Designing a nanobody against a PTS EIIA type-1 domain

The target was a PTS EIIA type-1 domain-containing protein from Actinomycetes: MSLSVLTPLPGTVVAIEDVPDAVFAQKFVGPGVAVDPIRNGQDVTVLAPVSGKLAKIHPHAFVILTEAGVGVLVHLGLDTVTLQGKGFELHAKEGSQVSVGDPVVTWNPTAIEALGFNPICPVITMEVAEENLALPQPGTAVNTGDKLLSVN

The starting nanobody, numbered straight along the chain rather than by an antibody scheme: EVQLVESGGGLVQPGGSLRLSCAASGFSLDSNTYIGWVRRAPGKGEELVARLGFRTGFTSYADSVKGRFTISADISKNTAYLQMNSLRVEDTAVYYCARFGEYYVLLGNPYDYWGQGTLVTVSS

A model of the two together, with the target as the first chain:
């Protein structure tokens, strides 16, 4: 039985190893990919990539825990915790059940980059062995709702 | 107060074994925590060598140590372990026990506590 993780925001796939943050690049949190978001000046609403419990949410990052026990982390930009929520609008509450495609947070990647932050977004499967992932090719263009990766 | 205390390091010949311990205090090893072993060799960055999640018992290992190192824990003793077999000169490093909760991962830096480290030297 496989879990499909859908693309939470549009952009270009980057190998997780190429994310300029050692915690993500070394897969310390888990394996996955990153989405390098489009910079068109517009707000982007980030959607739930899986159904499950919103186990933790901060303005810049969230984890959804699926019924099968797979944690899926979406992190919006690097070092964006230091913004303390500025530039992020939440649409979901910690502890709630979400369905894939539900809005979770709205942010503006262009604006975040203008403040000096890298807006790249790691999408990580926590507690999953890397051999159980089917990952997209780096450089692939993805749109919200496309299948991003799968967990076997 | 949260503390992690590593022990068990030392000098060992190539091919030998060591068992590192990480005694935790100020919190319980439970479903909301991960314990990891991270090493730092001179002139190199940090390398996560092993990780254990307590919700599912999930373990993962760096390719450099897979098959040789085993991470484990005894929840009743609030202690995590790293069994290191078939040691190589390349394994020489200071080994740190690190804690991070699933929720701390949202902060972009999953380590919320580190031990002081224990030195492992592998030389003939």
């Amino acid at each position: 039985m496989s879990l499909s993780v859908l693309t939470p925001l549009p952009g270009t796939v980057v190998a997780i190893e190429d994310v300029p943050d050692a915690v993500f690049a070394q897969k310390f949190v888990g394996p996955g990919v990153a989405v390098d978001p489009i910079r068109n000046g517009q707000d982007v609403t980030v959607l739930a990539p899986v159904s499950g419990k919103l186990a933790k949410i901060h303005p810049h990052a969230f984890v959804i825990l699926t019924e099968a026990g797979v944690g899926v982390l979406v992190h919006l930009g690097l070092d964006t915790v230091t913004l303390q929520g500025k530039g992020f609008e939440l649409h979901a509450k910690e502890g709630s059940q979400v369905s894939v495609g539900d809005p979770v947070v709205t942010w503006n990647p262009t604006a975040i980059e203008a403040l000096g932050f890298n807006p790249i977004c790691p999408v990580i499967t926590m507690e999953v062995a890397e051999e159980n992932l089917a990952l997209p090719q780096p450089g692939t263009a993805v749109n919200t709702g496309d299948k991003l990766l799968s967990v076997n | 107060e949260v503390q992690l205390v590593e022990s068990g390091g030392g000098l060992v010949q190539p091919g030998g074994s060591l068992r590192l311990s990480c005694a935790a205090s100020g919190f319980s090893l439970d479903s909301n925590t991960y314990i990891g072993w991270v090493r730092r060799a001179p002139g190199k960055g940090e390398e996560l060598v092993a990780r254990l999640g307590f919700r599912t018992g999930f373990t993962s290992y760096a390719d450099s140590v897979k098959g040789r190192f085993t991470i484990s824990a005894d929840i009743s003793k609030n202690t995590a372990y790293l069994q290191m077999n078939s040691l190589r000169v390349e394994d020489t490093a200071v080994y740190y026990c690190a804690r991070f909760g699933e929720y701390y991962v949202l902060l972009g830096n999953p380590y919320d506590y580190w031990g002081q480290g224990t030195l492992v030297t592998v030389s003939s």

All structures and binding effects here were computed, not measured, and may be mistaken.

1. The first mutant carried Y103→R in the binder's CDR3, and computed binding went down. The tyrosine had rested against A55 and K56 on a strand of the target. With arginine there, the model could not place the nanobody reliably, so there were no new contacts to inspect. A plausible reading was that a useful ring had been traded for a positive charge beside a lysine. The starting design remained the current lead.

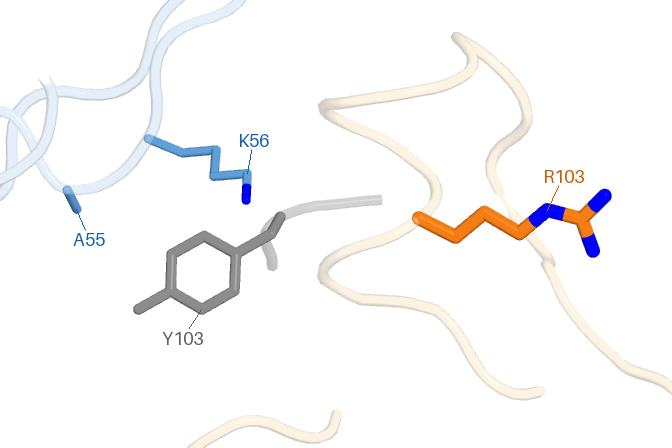
Y103→R laid onto the earlier design's pose, with the old side chain in gray, the new one in orange, and target A55 and K56 in blue. In every panel, a dashed line is a polar contact in that particular model; the description keeps to bonds found in a majority of the models.

2. L107→E, also in CDR3, gave a better predicted binder. The leucine had only grazed target H58 and V81. The glutamate formed a salt bridge with target K56 and lay against H58, making a hydrogen bond to it, while binder A62 gained contact with target F28. An underused hydrophobic side chain had apparently become a good partner for a polar, positively charged patch. This mutant became the current lead.

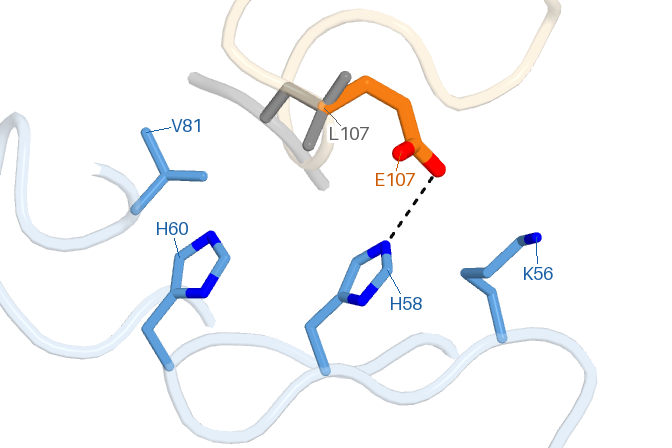
L107→E beside target K56, H58, H60 and V81.

3. Next door, L106→D made the nanobody far less likely to bind, by the model. The leucine had nestled among target K56, H58, A61, F62, V63 and L73, with a backbone hydrogen bond to H60. Aspartate managed only a hydrogen bond to H58. The nanobody shifted, and its S60 and A62 came away from target F28. This largely hydrophobic pocket probably could not repay the cost of stripping water from a short, charged side chain. L106 stayed.

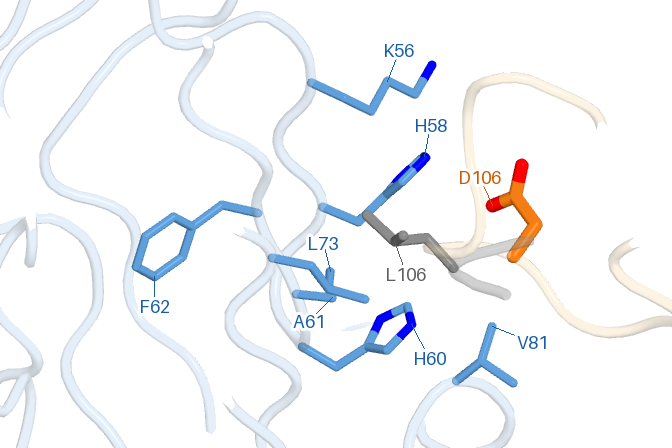
L106→D among target K56, H58, H60, A61, F62 and L73.

4. Y103→R was tried again, now alongside E107, and computed binding fell steeply. In the current lead, the tyrosine lay against target K56, V63 and M126, whereas the arginine mutant once more had no trustworthy placement. Having an acidic partner for target K56 elsewhere in the loop did not rescue it, which again suggested that this spot suited a ring better than a positive charge. The substitution was dropped.

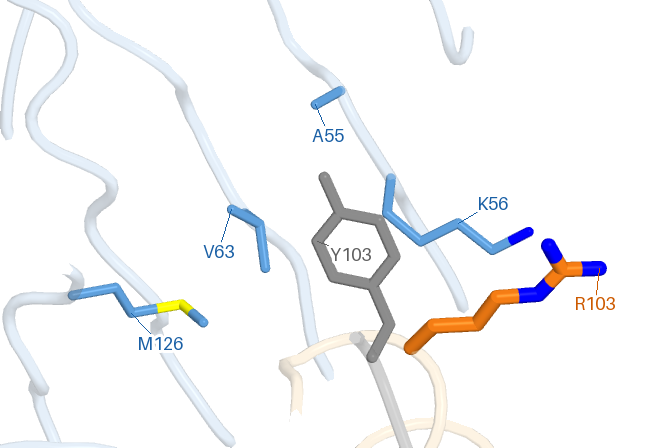
Y103→R with target A55, K56, V63 and M126.

5. Pairing F58→E in CDR2 with V105→P in CDR3 produced a poorer predicted binder. The new glutamate touched target E127, as the phenylalanine had, but this put two acids together. The proline kept the valine's contact with target V29, exchanged F24 for L73, and added a backbone hydrogen bond to H75. At target F28, binder R51 gained packing and binder S60 lost its hydrogen bond. Charge repulsion or a stiffened loop could have been responsible, and neither substitution was kept.

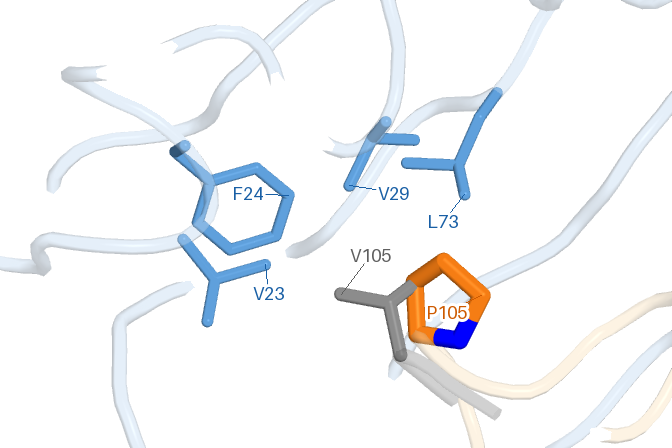
V105→P near target V23, F24, V29 and L73.

6. With T56→K in CDR2 and E107→F in CDR3, computed binding went down. The binder's threonine had hydrogen-bonded to target E127, while the lysine replacing it only brushed G69, M126 and E127. Phenylalanine still leaned on target H58 but gave up both the hydrogen bond to it and the salt bridge to target K56. Binder S60 also lost its hydrogen bond to target F28. The missing polar bonds were a likely cause, though the two substitutions could not be separated. The current lead stood.

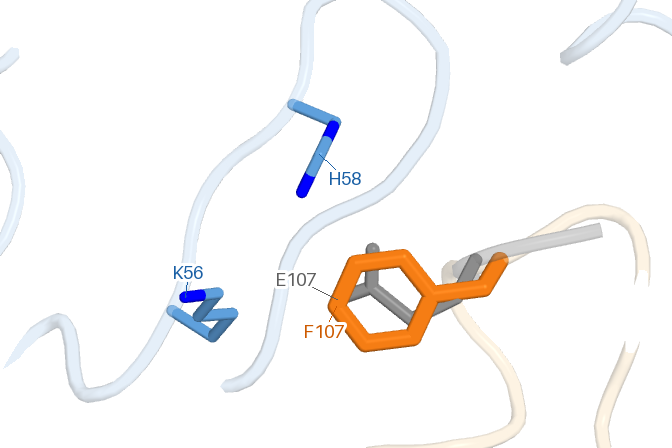
E107→F next to target K56 and H58.

7. The mutant combining Y103→D and V105→I was a much poorer predicted binder. Aspartate made a salt bridge with target K56 but lacked the tyrosine's reach to V63 and M126. Isoleucine held on to target V29 and lost F24. The nanobody moved, parting its S60 and A62 from target F28. The blame could not be divided, but designs with either charge at binder position 103 had now fared badly, hinting that the ring's broad packing mattered more than charge pairing. Both substitutions were discarded.

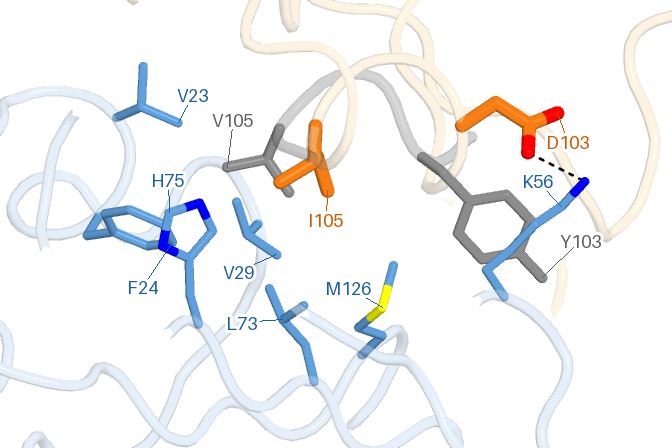
V105→I and Y103→D with target residues including F24, V29, K56 and M126.

8. T56→G left computed binding about where it was. Removing the threonine side chain cost the hydrogen bond to target E127, which glycine scarcely reached. Binder S60 lost its hydrogen bond to target F28, but binder R51 settled against F28, and binder F58 picked up target V128 and A129. The threonine's bond therefore seemed dispensable, or at least easily offset. The current lead kept T56.

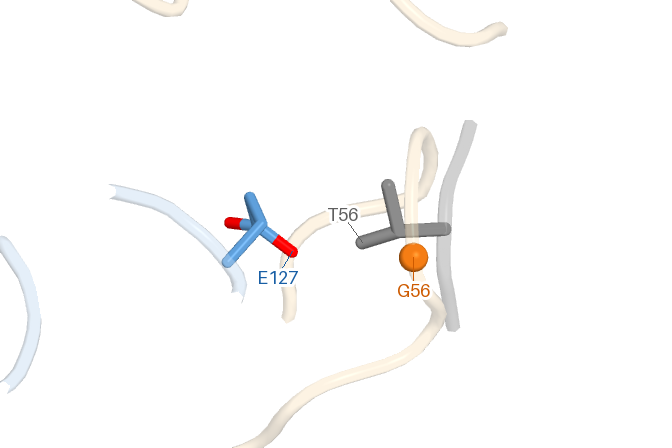
T56→G beside target E127.

9. A small substitution in CDR2, G53→A, made the nanobody more likely to bind, by the model. Glycine had made no lasting contact with the target, whereas the added methyl group sat against target E127. Binder T56 also gained packing with E127 and binder F58 with target V128, although binder A62 left target F28. Alanine may have filled a small gap or steadied the loop, since it allows fewer backbone shapes than glycine. It was carried forward in the current lead.

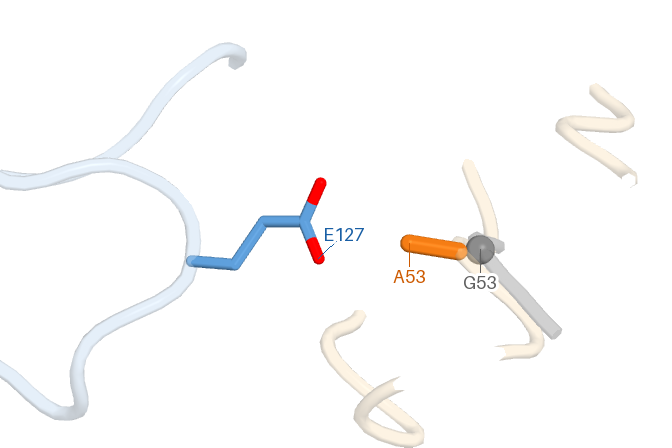
G53→A beside target E127.

10. Y104→W in CDR3 gave neither a better nor a poorer predicted binder. The tyrosine had touched target V23 and V29, and the larger tryptophan added F28. Around target E127, binder R51 gained a salt bridge, while binder Y34 lost its hydrogen bond and binder A53 its packing. Gains and losses may have cancelled, and covering more of the hydrophobic patch was not in itself an improvement. The current lead was unchanged.

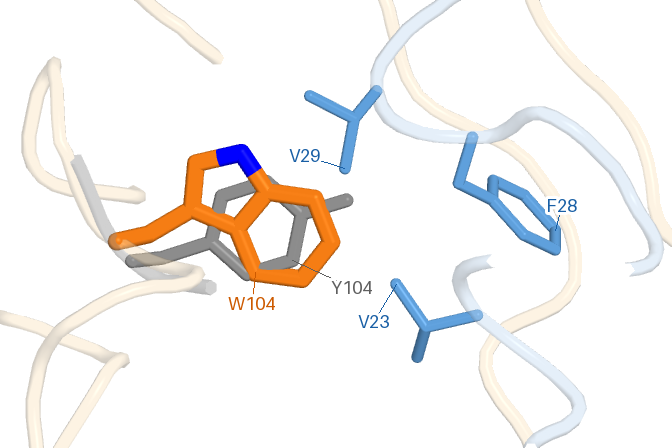
Y104→W with target V23, F28 and V29.

11. D30→S and Y34→D in CDR1, F54→L in CDR2 and Y104→W in CDR3 came together, and computed binding went up. Binder positions 30 and 54 had no stable target contact before or after. Tryptophan again added target F28 to V23 and V29. Binder D34 replaced a hydrogen bond to target E127 with a nearby like charge, normally a penalty, while binder R51 gained packing and a salt bridge with E127. Tryptophan alone had made no difference, so the benefit presumably needed at least one of the other substitutions, but the contacts did not reveal which. All four entered the current lead.

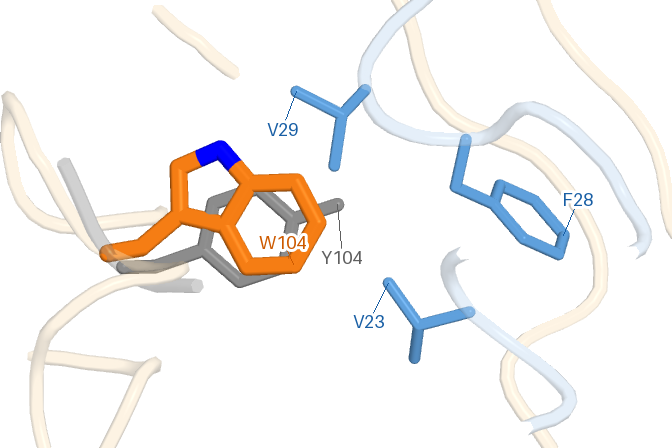
Y104→W shown against target V23, F28 and V29.

12. G101→R with V105→I, both in CDR3, yielded a better predicted binder. Neither glycine nor arginine at position 101 engaged the target consistently, and isoleucine touched target F24, V29 and L73 just as valine had. The contacts thus left the gain unexplained. Isoleucine might have filled that hydrophobic site more snugly, or arginine might have altered the loop's shape, but neither was tested alone. The pair was carried forward.

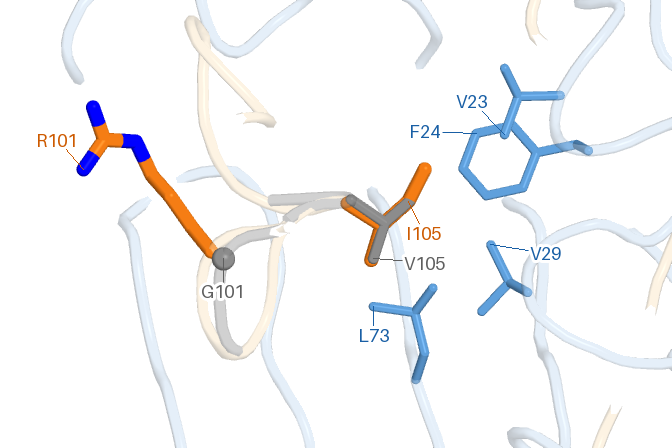
V105→I and G101→R with target V23, F24, V29 and L73.

13. After E107→Y, the nanobody was about as likely to bind as before, by the model. Tyrosine replaced the salt bridge to target K56 with a hydrogen bond, and it stayed against target H58 without hydrogen-bonding to it. Binder L106 gained a backbone hydrogen bond to H58 and lost touch with target L73. Set beside the earlier leucine and phenylalanine, this suggested that position 107 benefited from a polar group able to reach the lysine, charged or not. The current lead retained E107.

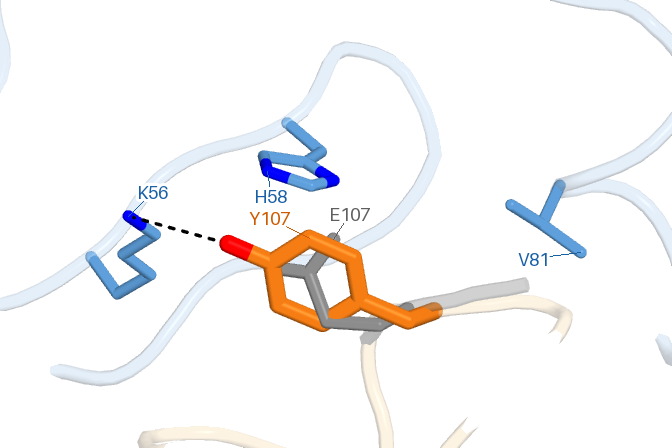
E107→Y near target K56, H58 and V81.

14. Computed binding dropped sharply for the mutant carrying D34→I, W104→Y, I105→V and E107→G. Isoleucine removed the like charge near target E127 but hardly touched that residue. Binder positions 104 and 105 kept their packing with target V29 and lost it with V23, F24, F28 and L73, though the valine made a backbone hydrogen bond to target H75. Glycine surrendered the glutamate's bonds to target K56 and H58. Thinning the hydrophobic and polar contacts at once probably explained the size of the fall. None of these substitutions was kept.

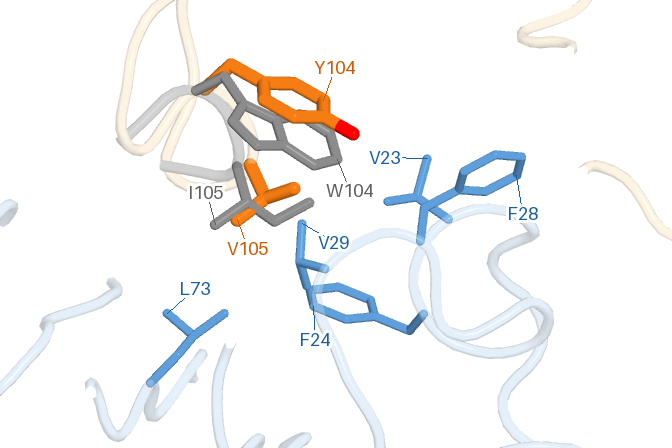
I105→V and W104→Y with target V23, F24, F28, V29 and L73.

15. A50→I in the framework and G108→K in CDR3 made no real difference to computed binding. Before and after, binder position 50 only skimmed target F28, and position 108 only skimmed target V81. Both appeared to lie at the margin of the interface, where a larger side chain could be accommodated without doing useful work. The current lead stayed as it was.

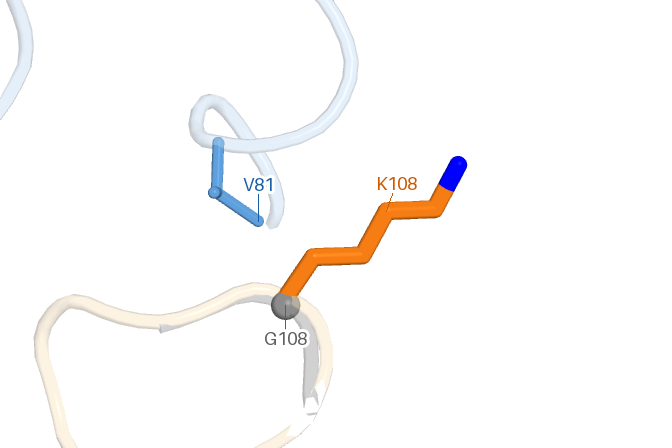
G108→K beside target V81.

16. L106→M together with G108→P gave a comparable predicted binder. Methionine preserved the leucine's contacts with target K56, H58, A61 and L73, along with the backbone hydrogen bond to H60, and it also reached I57. Proline rested on target V81, which glycine had only grazed. In contrast to aspartate, another sizeable nonpolar side chain seemed acceptable in this pocket, but the added contacts brought no clear predicted gain. Neither substitution was adopted.

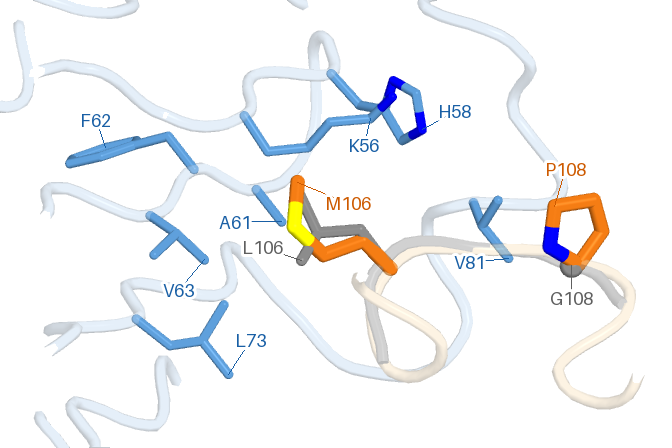
L106→M and G108→P with target residues including K56, H58, A61, L73 and V81.

17. The combination of R55→W, W104→Y, L106→A and G108→N was far less likely to bind, by the model. In the current lead, binder R55 formed a salt bridge with target E127, binder W104 covered target V23, F28 and V29, binder L106 filled its pocket, and binder G108 lay at the edge near target V81. The mutant could not be placed with any certainty, so its contacts were unknown. Emptying the pocket and removing the salt bridge were reasonable suspects, though neither was isolated. The mutant was set aside.

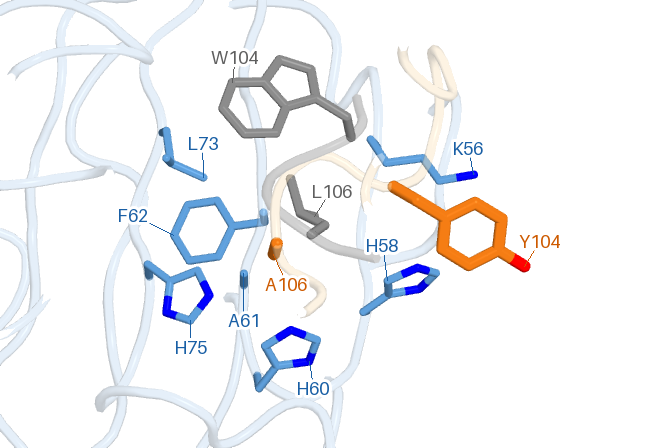
L106→A and W104→Y laid onto the earlier design's pose, with target residues including K56, H58, H60, A61 and L73.

The best design overall was mutant 12, a far better predicted binder than the starting nanobody, with a confidently modelled interface. It carried D30→S, Y34→D, G53→A, F54→L, G101→R, Y104→W, V105→I and L107→E.

Its sequence was: EVQLVESGGGLVQPGGSLRLSCAASGFSLSSNTDIGWVRRAPGKGEELVARLALRTGFTSYADSVKGRFTISADISKNTAYLQMNSLRVEDTAVYYCARFREYWILEGNPYDYWGQGTLVTVSS

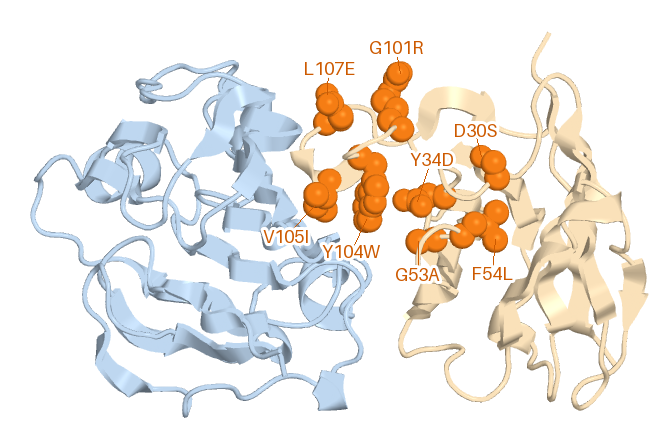
The whole final complex, with the target in pale blue, the binder in pale orange, and side chains that differ from the start as orange spheres.

Against this target, the predictions favored a CDR3 in which positions 103 to 107 carried much of the interface. They preferred tyrosine at 103, lying across target A55, K56 and V63, and a sizeable nonpolar residue at 106, in the pocket formed by target K56, H58, A61 and L73. At 107 they favored a polar partner for target K56, with glutamate and tyrosine about equal. An aromatic residue at 104 and a branched hydrophobic one at 105 covered target V23, F24, F28 and V29, although tryptophan and isoleucine featured in gains only alongside other substitutions.

Outside CDR3, the favored design held target F28 with binder L48, R51 and S60, and surrounded target E127 with salt bridges from binder R51 and R55 and packing from A53, T56 and F58. Alanine was preferred over glycine at binder position 53, while position 56 tolerated glycine and positions 50 and 108 tolerated larger residues. The predictions argued most clearly against arginine at 103 and aspartate at 106. More tentatively, because the evidence came from combined substitutions, they argued against an acid at binder position 58 or 103 and against removing the polar group at 107.